The target was a K homology domain-containing protein from Culicoidea, the mosquitoes and their relatives, and the sequence used may represent just one domain. Its binding site spanned helices and strands, mixing aromatic and aliphatic side chains with charged ones, mostly lysines and arginines.

Target sequence: MEVDIVPMPTGPKESASAKEKPVKRSGAETRKVFIPRTRKTALKENWMKIFTPVVEQLSLKIRYNIKQNQVELQTSPATPDALYIQKAADFVRAFALGFEVEDALAMIRLDDLFIESFDVTDVKSLKGDHLSRAIGRVAGKGGRTKFTIENTTKTRIVLQGSKIHVMGSYKYIQHAKRALSHLILGSPASKVYGNLRTAVH

Starting minibinder, 74 residues: SKQAVFDLWEAYRFDMTEEELIDFIARVEEVLKDEGLTDEERSDLEFLRKSSRAFLAYLERKRLEREGIGGANQ

Modelled complex:
Amino acid sequence: MEVDIVPMPTGPKESASAKEKPVKRSGAETRKVFIPRTRKTALKENWMKIFTPVVEQLSLKIRYNIKQNQVELQTSPATPDALYIQKAADFVRAFALGFEVEDALAMIRLDDLFIESFDVTDVKSLKGDHLSRAIGRVAGKGGRTKFTIENTTKTRIVLQGSKIHVMGSYKYIQHAKRALSHLILGSPASKVYGNLRTAVH
Amino acid sequence: SKQAVFDLWEAYRFDMTEEELIDFIARVEEVLKDEGLTDEERSDLEFLRKSSRAFLAYLERKRLEREGIGGANQ
């Protein structure tokens, strides 16, 4: 069933979208991923760890745009699958959000990984010292609380100020978010761990 | 200056050949000799050189792999 989307051209003429048909040849696709200034040094230090999988495994082209502060990705004739550029963009975006390169590489290896983001204040309106303490509860002493949630839910969690990014499968991300929300609301870590272990089976 | 860094970046293309990339790296190295660069400009240029060298090394390796299969020269 070749769905003729061509019905669009039967309209009053200038469907700009329909005029893009010539572009569907094997032309190069490009993606751009902004790199926050706080990640620029880490990007430079980890460039080979980012370059190599993008170029070697995904057969894409990559460069860093110094003027726009963004990584640019482009397909090549050797790129075997149009989805590869999206995998690379997701990998670079995970890095840009603050994930270590080694963790972000999962976005290339696995097909069902996601990143969900929220702010501590999305859970409870907090300011000043109260916000700082909620952030502290999420991390825990020496990062132990965050680490425990990561291991229990098979996720990775980045905490930057009040912003939280969680990478993992959809189901486990929801468990991690719930655990983090309870911590933000003030529940003791031991109670959160107990409920979390029960929920994840 | 910052404009010199931007001009170099704008000359960089995804479809550069090995020869063009060698010439590009040489241009970056000449600009790096400017003692009037700010720390940020120098850092950006050093990164541009590093990233360009990585791409060149990749292109050279791929060419040698093709030639090694066809020519066996090591």

All structures and binding outcomes here were computational predictions, and none was measured.

## Mutant 1: position 9

Phenylalanine went in place of Trp9 in the binder's first helix. The tryptophan had touched target Arg63, Tyr64, Asn65 and Glu72, and hydrogen-bonded to the Tyr64 backbone. In the starting design, this replacement seemed favorable to predicted binding.

Phe9 lay against target Tyr64 and Ile66, and binder Phe6 also reached Ile66. The smaller ring may have let the helix settle against that hydrophobic residue. This mutant became the current lead.

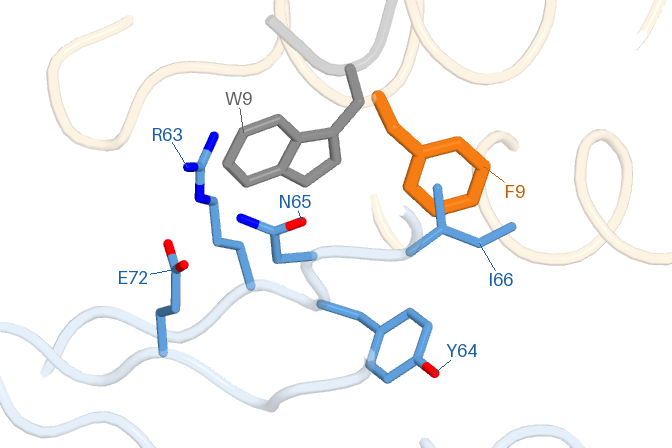
Phenylalanine (orange) in place of Trp9 (gray), with target Arg63, Tyr64, Asn65, Ile66 and Glu72 in blue. Each close-up shows one of several predicted models, with close polar atoms joined by dashes; the discussion ignores those that don't recur across predictions.

## Mutant 2: position 47

Glutamine went in place of Phe47, which had rested on target Lys44, Trp47 and Tyr64 from the binder's third helix. Predicted binding stayed about level.

Gln47 kept the first two contacts, suggesting that a long, neutral side chain could partly stand in for the ring. Nearby, binder Asp44 lost its contacts with target Lys40 and Ile66. The lead was unchanged.

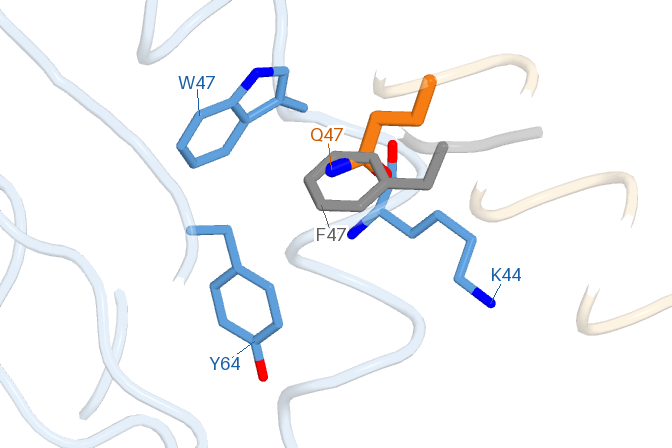
Glutamine in place of Phe47, with target Lys44, Trp47 and Tyr64.

## Mutant 3: position 47

Arginine went in place of the binder's Phe47, beside the same target lysine and aromatic rings. With arginine present, the binder's hold was expected to loosen greatly.

No reliable bound arrangement emerged. A positive charge may have been unwelcome so near target Lys40 and Lys44. The lead kept phenylalanine.

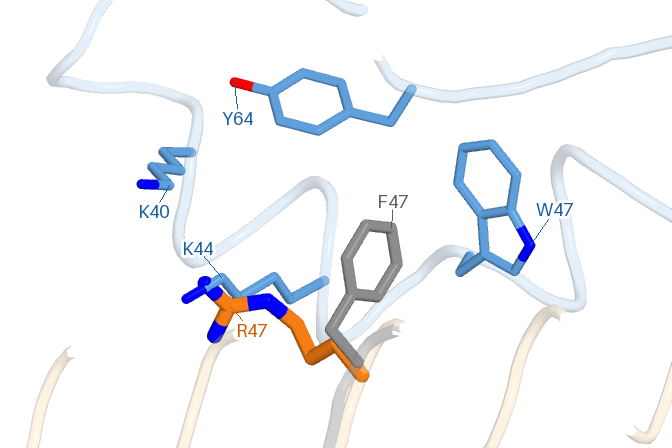
Arginine in place of Phe47, overlaid on the lead's pose, with target Lys40, Lys44, Trp47 and Tyr64.

## Mutant 4: position 61

Leucine went in place of the binder's Arg61, a third-helix residue salt-bridged to target Glu56. Placed in the current lead, it appeared favorable to computed binding.

Leu61 made no lasting target contact, but binder Lys50 now touched target Met48, and binder Ser51 hydrogen-bonded to target Trp47. The benefit may therefore have been indirect, through the seating of the helix. This mutant became the lead.

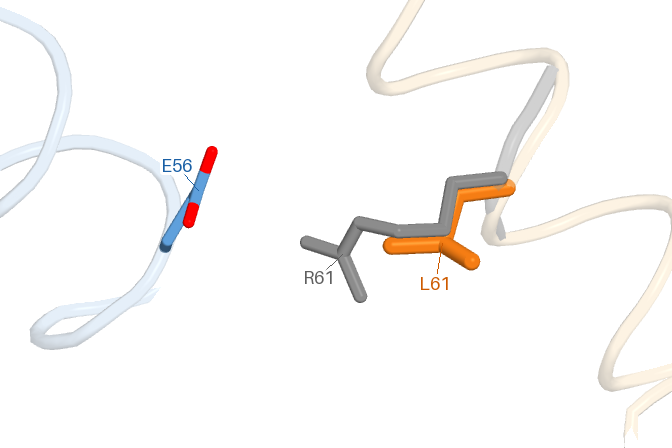
Leucine in place of Arg61, with target Glu56.

## Mutant 5: positions 6, 14 and 54

The binder received glutamate in place of Phe6, isoleucine in place of Phe14 and isoleucine in place of Ala54. Phe6, in the first helix, had touched target Ile66 and Lys67. Phe14, in a loop, had covered target strand residues Lys61, Ile62, Arg63, Glu72 and Gln74, while Ala54, in the third helix, had met target Met48 and Phe51. Given all three replacements, predicted binding rose.

Glu6 only grazed target Lys67, which gained a salt bridge to binder Glu10. Ile14 kept most of the strand contacts, and Ile54 kept alanine's partners, perhaps filling that hydrophobic patch more fully. No replacement could be credited alone, and all three entered the lead.

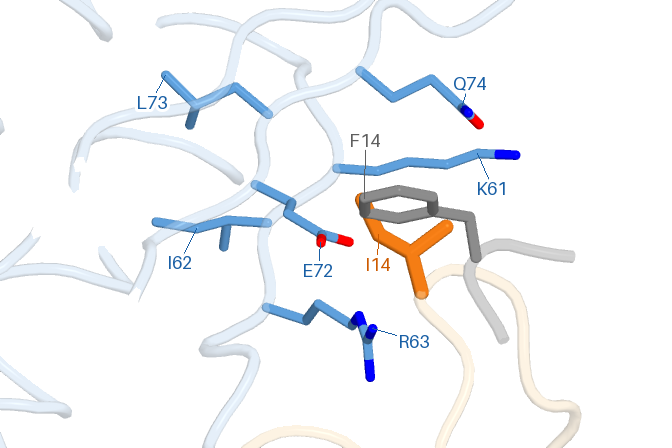
Isoleucine in place of Phe14, with target Lys61 to Arg63 and Glu72 to Gln74.

## Mutant 6: position 47

Aspartate went in place of the binder's Phe47, which by now touched target Leu43 as well as Lys44, Trp47 and Tyr64. With this replacement present, the modelled hold loosened sharply.

The binder could not be placed with confidence. A short, charged side chain probably paid to shed water while covering little of this largely nonpolar patch. The lead stood.

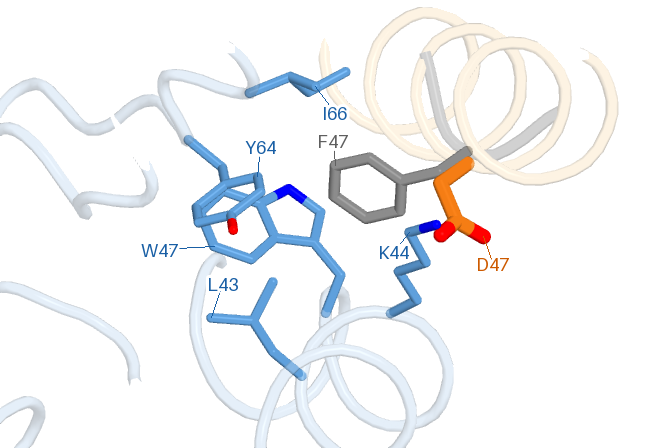
Aspartate in place of Phe47, overlaid on the lead's pose, with target Leu43, Lys44, Trp47, Tyr64 and Ile66.

## Mutant 7: positions 12, 14 and 54

This mutant had glutamate in place of both Tyr12 and Ile14, and tryptophan in place of Ile54. In the binder's loop, Tyr12 had leaned on target Arg63 and Ile14 on the strands, while Ile54 had touched target Met48 and Phe51. Together, the replacements seemed highly unfavorable to predicted binding.

The binder shifted. Glu12 scarcely reached target Arg63, Glu14 lost target Ile62 and Gln74, and Trp54 kept both partners. Poorer loop packing, crowding by tryptophan, or both could have been responsible. None was carried forward.

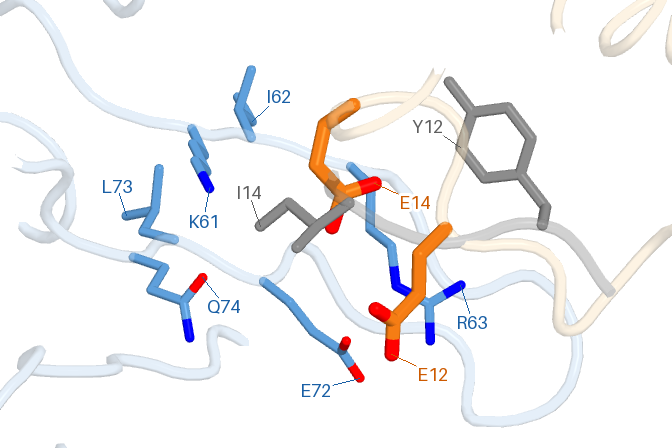
Glutamate in place of Tyr12 and Ile14, with target Lys61 to Arg63 and Glu72 to Gln74.

## Mutant 8: position 58

Phenylalanine went in place of Tyr58, which had contacted target Phe51, Val55 and Glu56 from the binder's third helix. Computed binding stayed roughly level.

Phe58 kept the same partners, so the hydroxyl probably contributed little. The lead retained tyrosine.

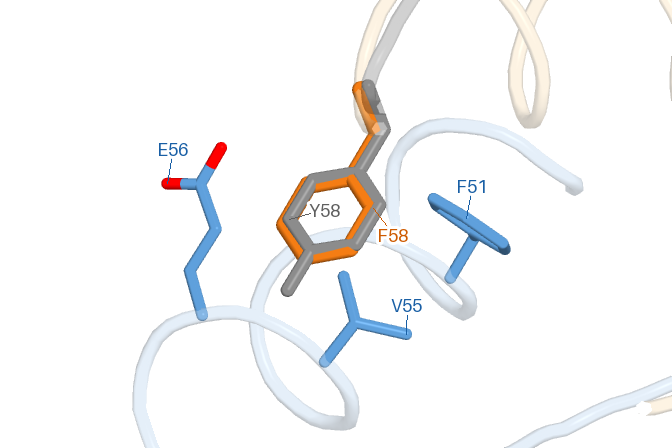
Phenylalanine in place of Tyr58, with target Phe51, Val55 and Glu56.

## Mutant 9: position 40

Aspartate went in place of the binder's Glu40, a third-helix residue salt-bridged to target Arg37 and Lys40. With aspartate present, the binder's grip was expected to hold.

The shorter acid made no persistent target contact. The lost bridges may have been worth little, as is common where water competes for charges. The lead kept glutamate.

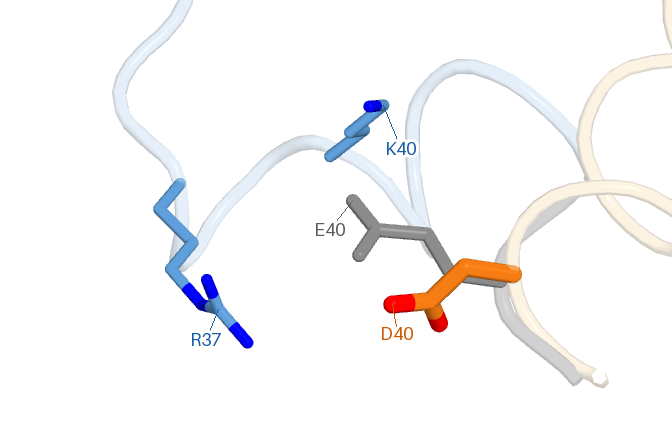
Aspartate in place of Glu40, with target Arg37 and Lys40.

## Mutant 10: position 9

Glutamate went in place of the binder's Phe9, whose partner in the current lead was target Ile66. The replacement appeared inconsequential for predicted binding.

Glu9 still touched Ile66 and added a hydrogen bond to its backbone, which perhaps made up for the missing ring. The lead was unchanged.

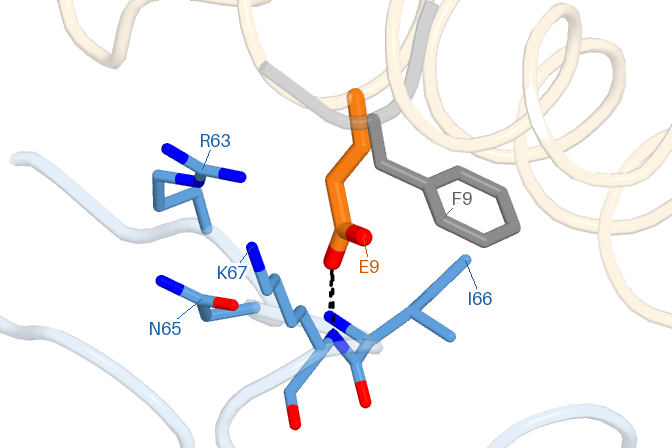
Glutamate in place of Phe9, with target Arg63, Asn65, Ile66 and Lys67.

## Mutant 11: position 47

Asparagine went in place of the binder's Phe47, the ring against target Leu43, Lys44, Trp47 and Tyr64. Given this replacement, predicted binding dropped steeply.

No trustworthy pose was found. Glutamine had been tolerated, albeit in an earlier lead, so polarity alone was an unlikely cause. Asparagine, one methylene shorter, may have lacked the reach. Phenylalanine stayed.

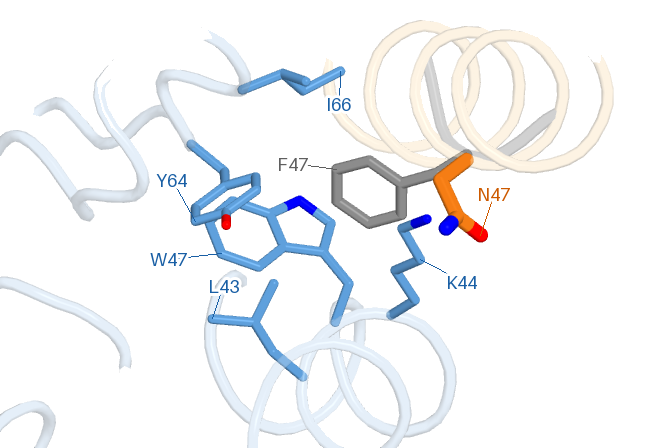
Asparagine in place of Phe47, overlaid on the lead's pose, with target Leu43, Lys44, Trp47, Tyr64 and Ile66.

## Mutant 12: positions 51, 54 and 58

The binder's third helix received isoleucine in place of Ser51, valine in place of Ile54 and asparagine in place of Tyr58. On the target, the serine had touched Trp47, the isoleucine Met48 and Phe51, and the tyrosine Phe51, Val55 and Glu56. With all three replacements present, the computed hold loosened greatly.

Ile51 still met target Trp47, but Val54 and Asn58 each touched only target Phe51. Reduced coverage of the target helix was a plausible cause, though the individual effects could not be separated. The lead stood.

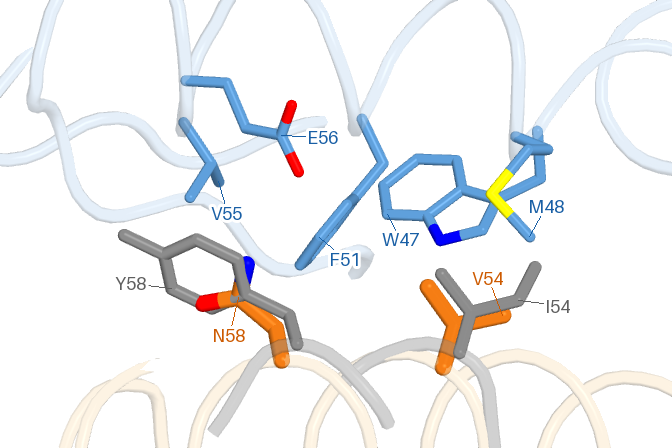
Valine in place of Ile54 and asparagine in place of Tyr58, with target Trp47, Met48, Phe51, Val55 and Glu56.

## Mutant 13: position 44

Threonine went in place of the binder's Asp44, a third-helix residue that had formed salt bridges with target Lys40 and Lys44 and touched target Ile66. In the current lead, this seemed strongly unfavorable to modelled binding.

Thr44 kept only the Ile66 contact, and binder Glu40 lost its salt bridges too. The target's clustered positive charges probably needed an acidic partner here. Aspartate was retained.

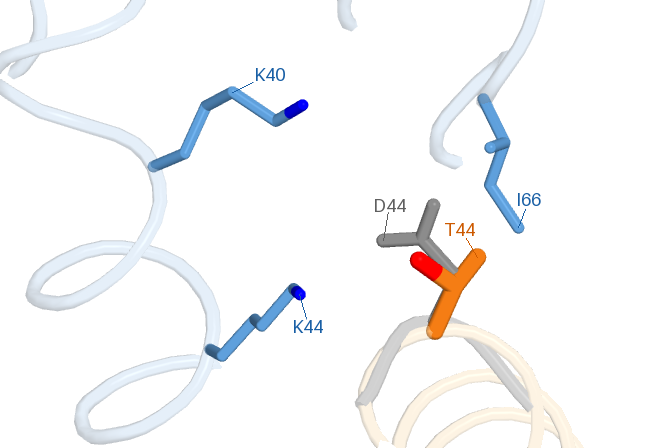
Threonine in place of Asp44, with target Lys40, Lys44 and Ile66.

## Mutant 14: position 69

Lysine went in place of Ile69, a loop residue near the binder's C terminus with no stable target contact. Predicted binding stayed about level.

Lys69 also remained clear of the target, which likely explained the indifference. The lead kept isoleucine.

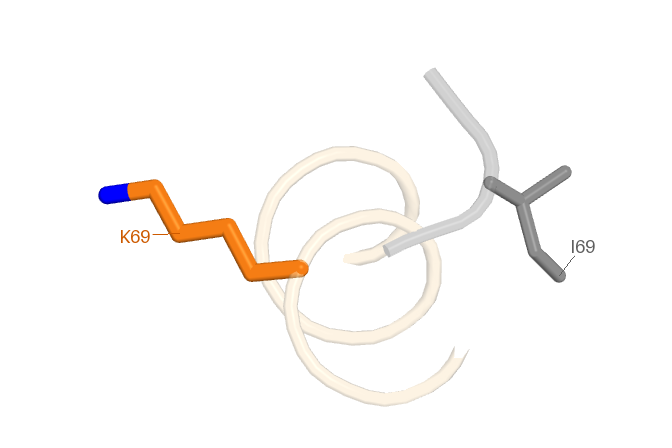
Lysine in place of Ile69, with the lead overlaid on the mutant's pose and no target residue near enough to draw.

## Mutant 15: position 44

Leucine went in place of the binder's Asp44, the partner of target Lys40, Lys44 and Ile66. With leucine present, the binder's hold was predicted to loosen drastically.

Leu44 touched target Ile66, but the salt bridges from binder positions 40 and 44 vanished, and binder Phe47 lost target Leu43. As with threonine, packing apparently could not substitute for charge. The lead was unchanged.

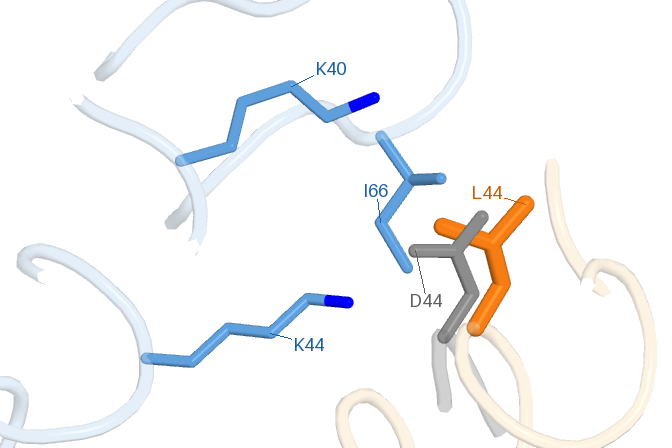
Leucine in place of Asp44, with target Lys40, Lys44 and Ile66.

## The resulting design

The best design overall was mutant 5, carrying Glu6, Phe9, Ile14, Ile54 and Leu61. Its interface was confidently modelled, and its predicted binding was far better than that of the start.

Final sequence: SKQAVEDLFEAYRIDMTEEELIDFIARVEEVLKDEGLTDEERSDLEFLRKSSRIFLAYLELKRLEREGIGGANQ

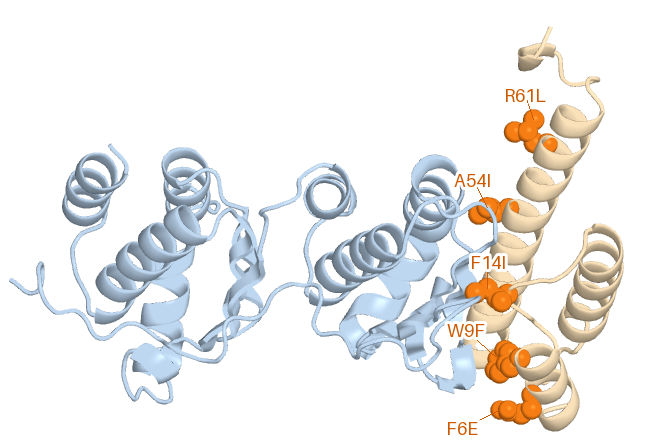
The final complex, with the target pale blue, the binder pale orange and side chains differing from the start as orange spheres.

The predictions favored an interface carried by the binder's third helix. The clearest preferences were aspartate at position 44, facing target Lys40 and Lys44, and phenylalanine at 47, against target Trp47 and Tyr64, though glutamine was tolerated at 47. Combined replacements suggested, less firmly, isoleucine at 54 and an aromatic ring at 58 around target Phe51, with tyrosine at 12 and isoleucine at 14 over the target's strands.

Elsewhere on the binder, position 9 did better with phenylalanine than tryptophan and also accepted glutamate, position 61 preferred leucine to arginine, and positions 40 and 69 tolerated the replacements tried. The predictions argued against removing the acid at 44, against arginine or a short polar residue at 47, and against the combinations that made the loop acidic or shrank positions 54 and 58 together.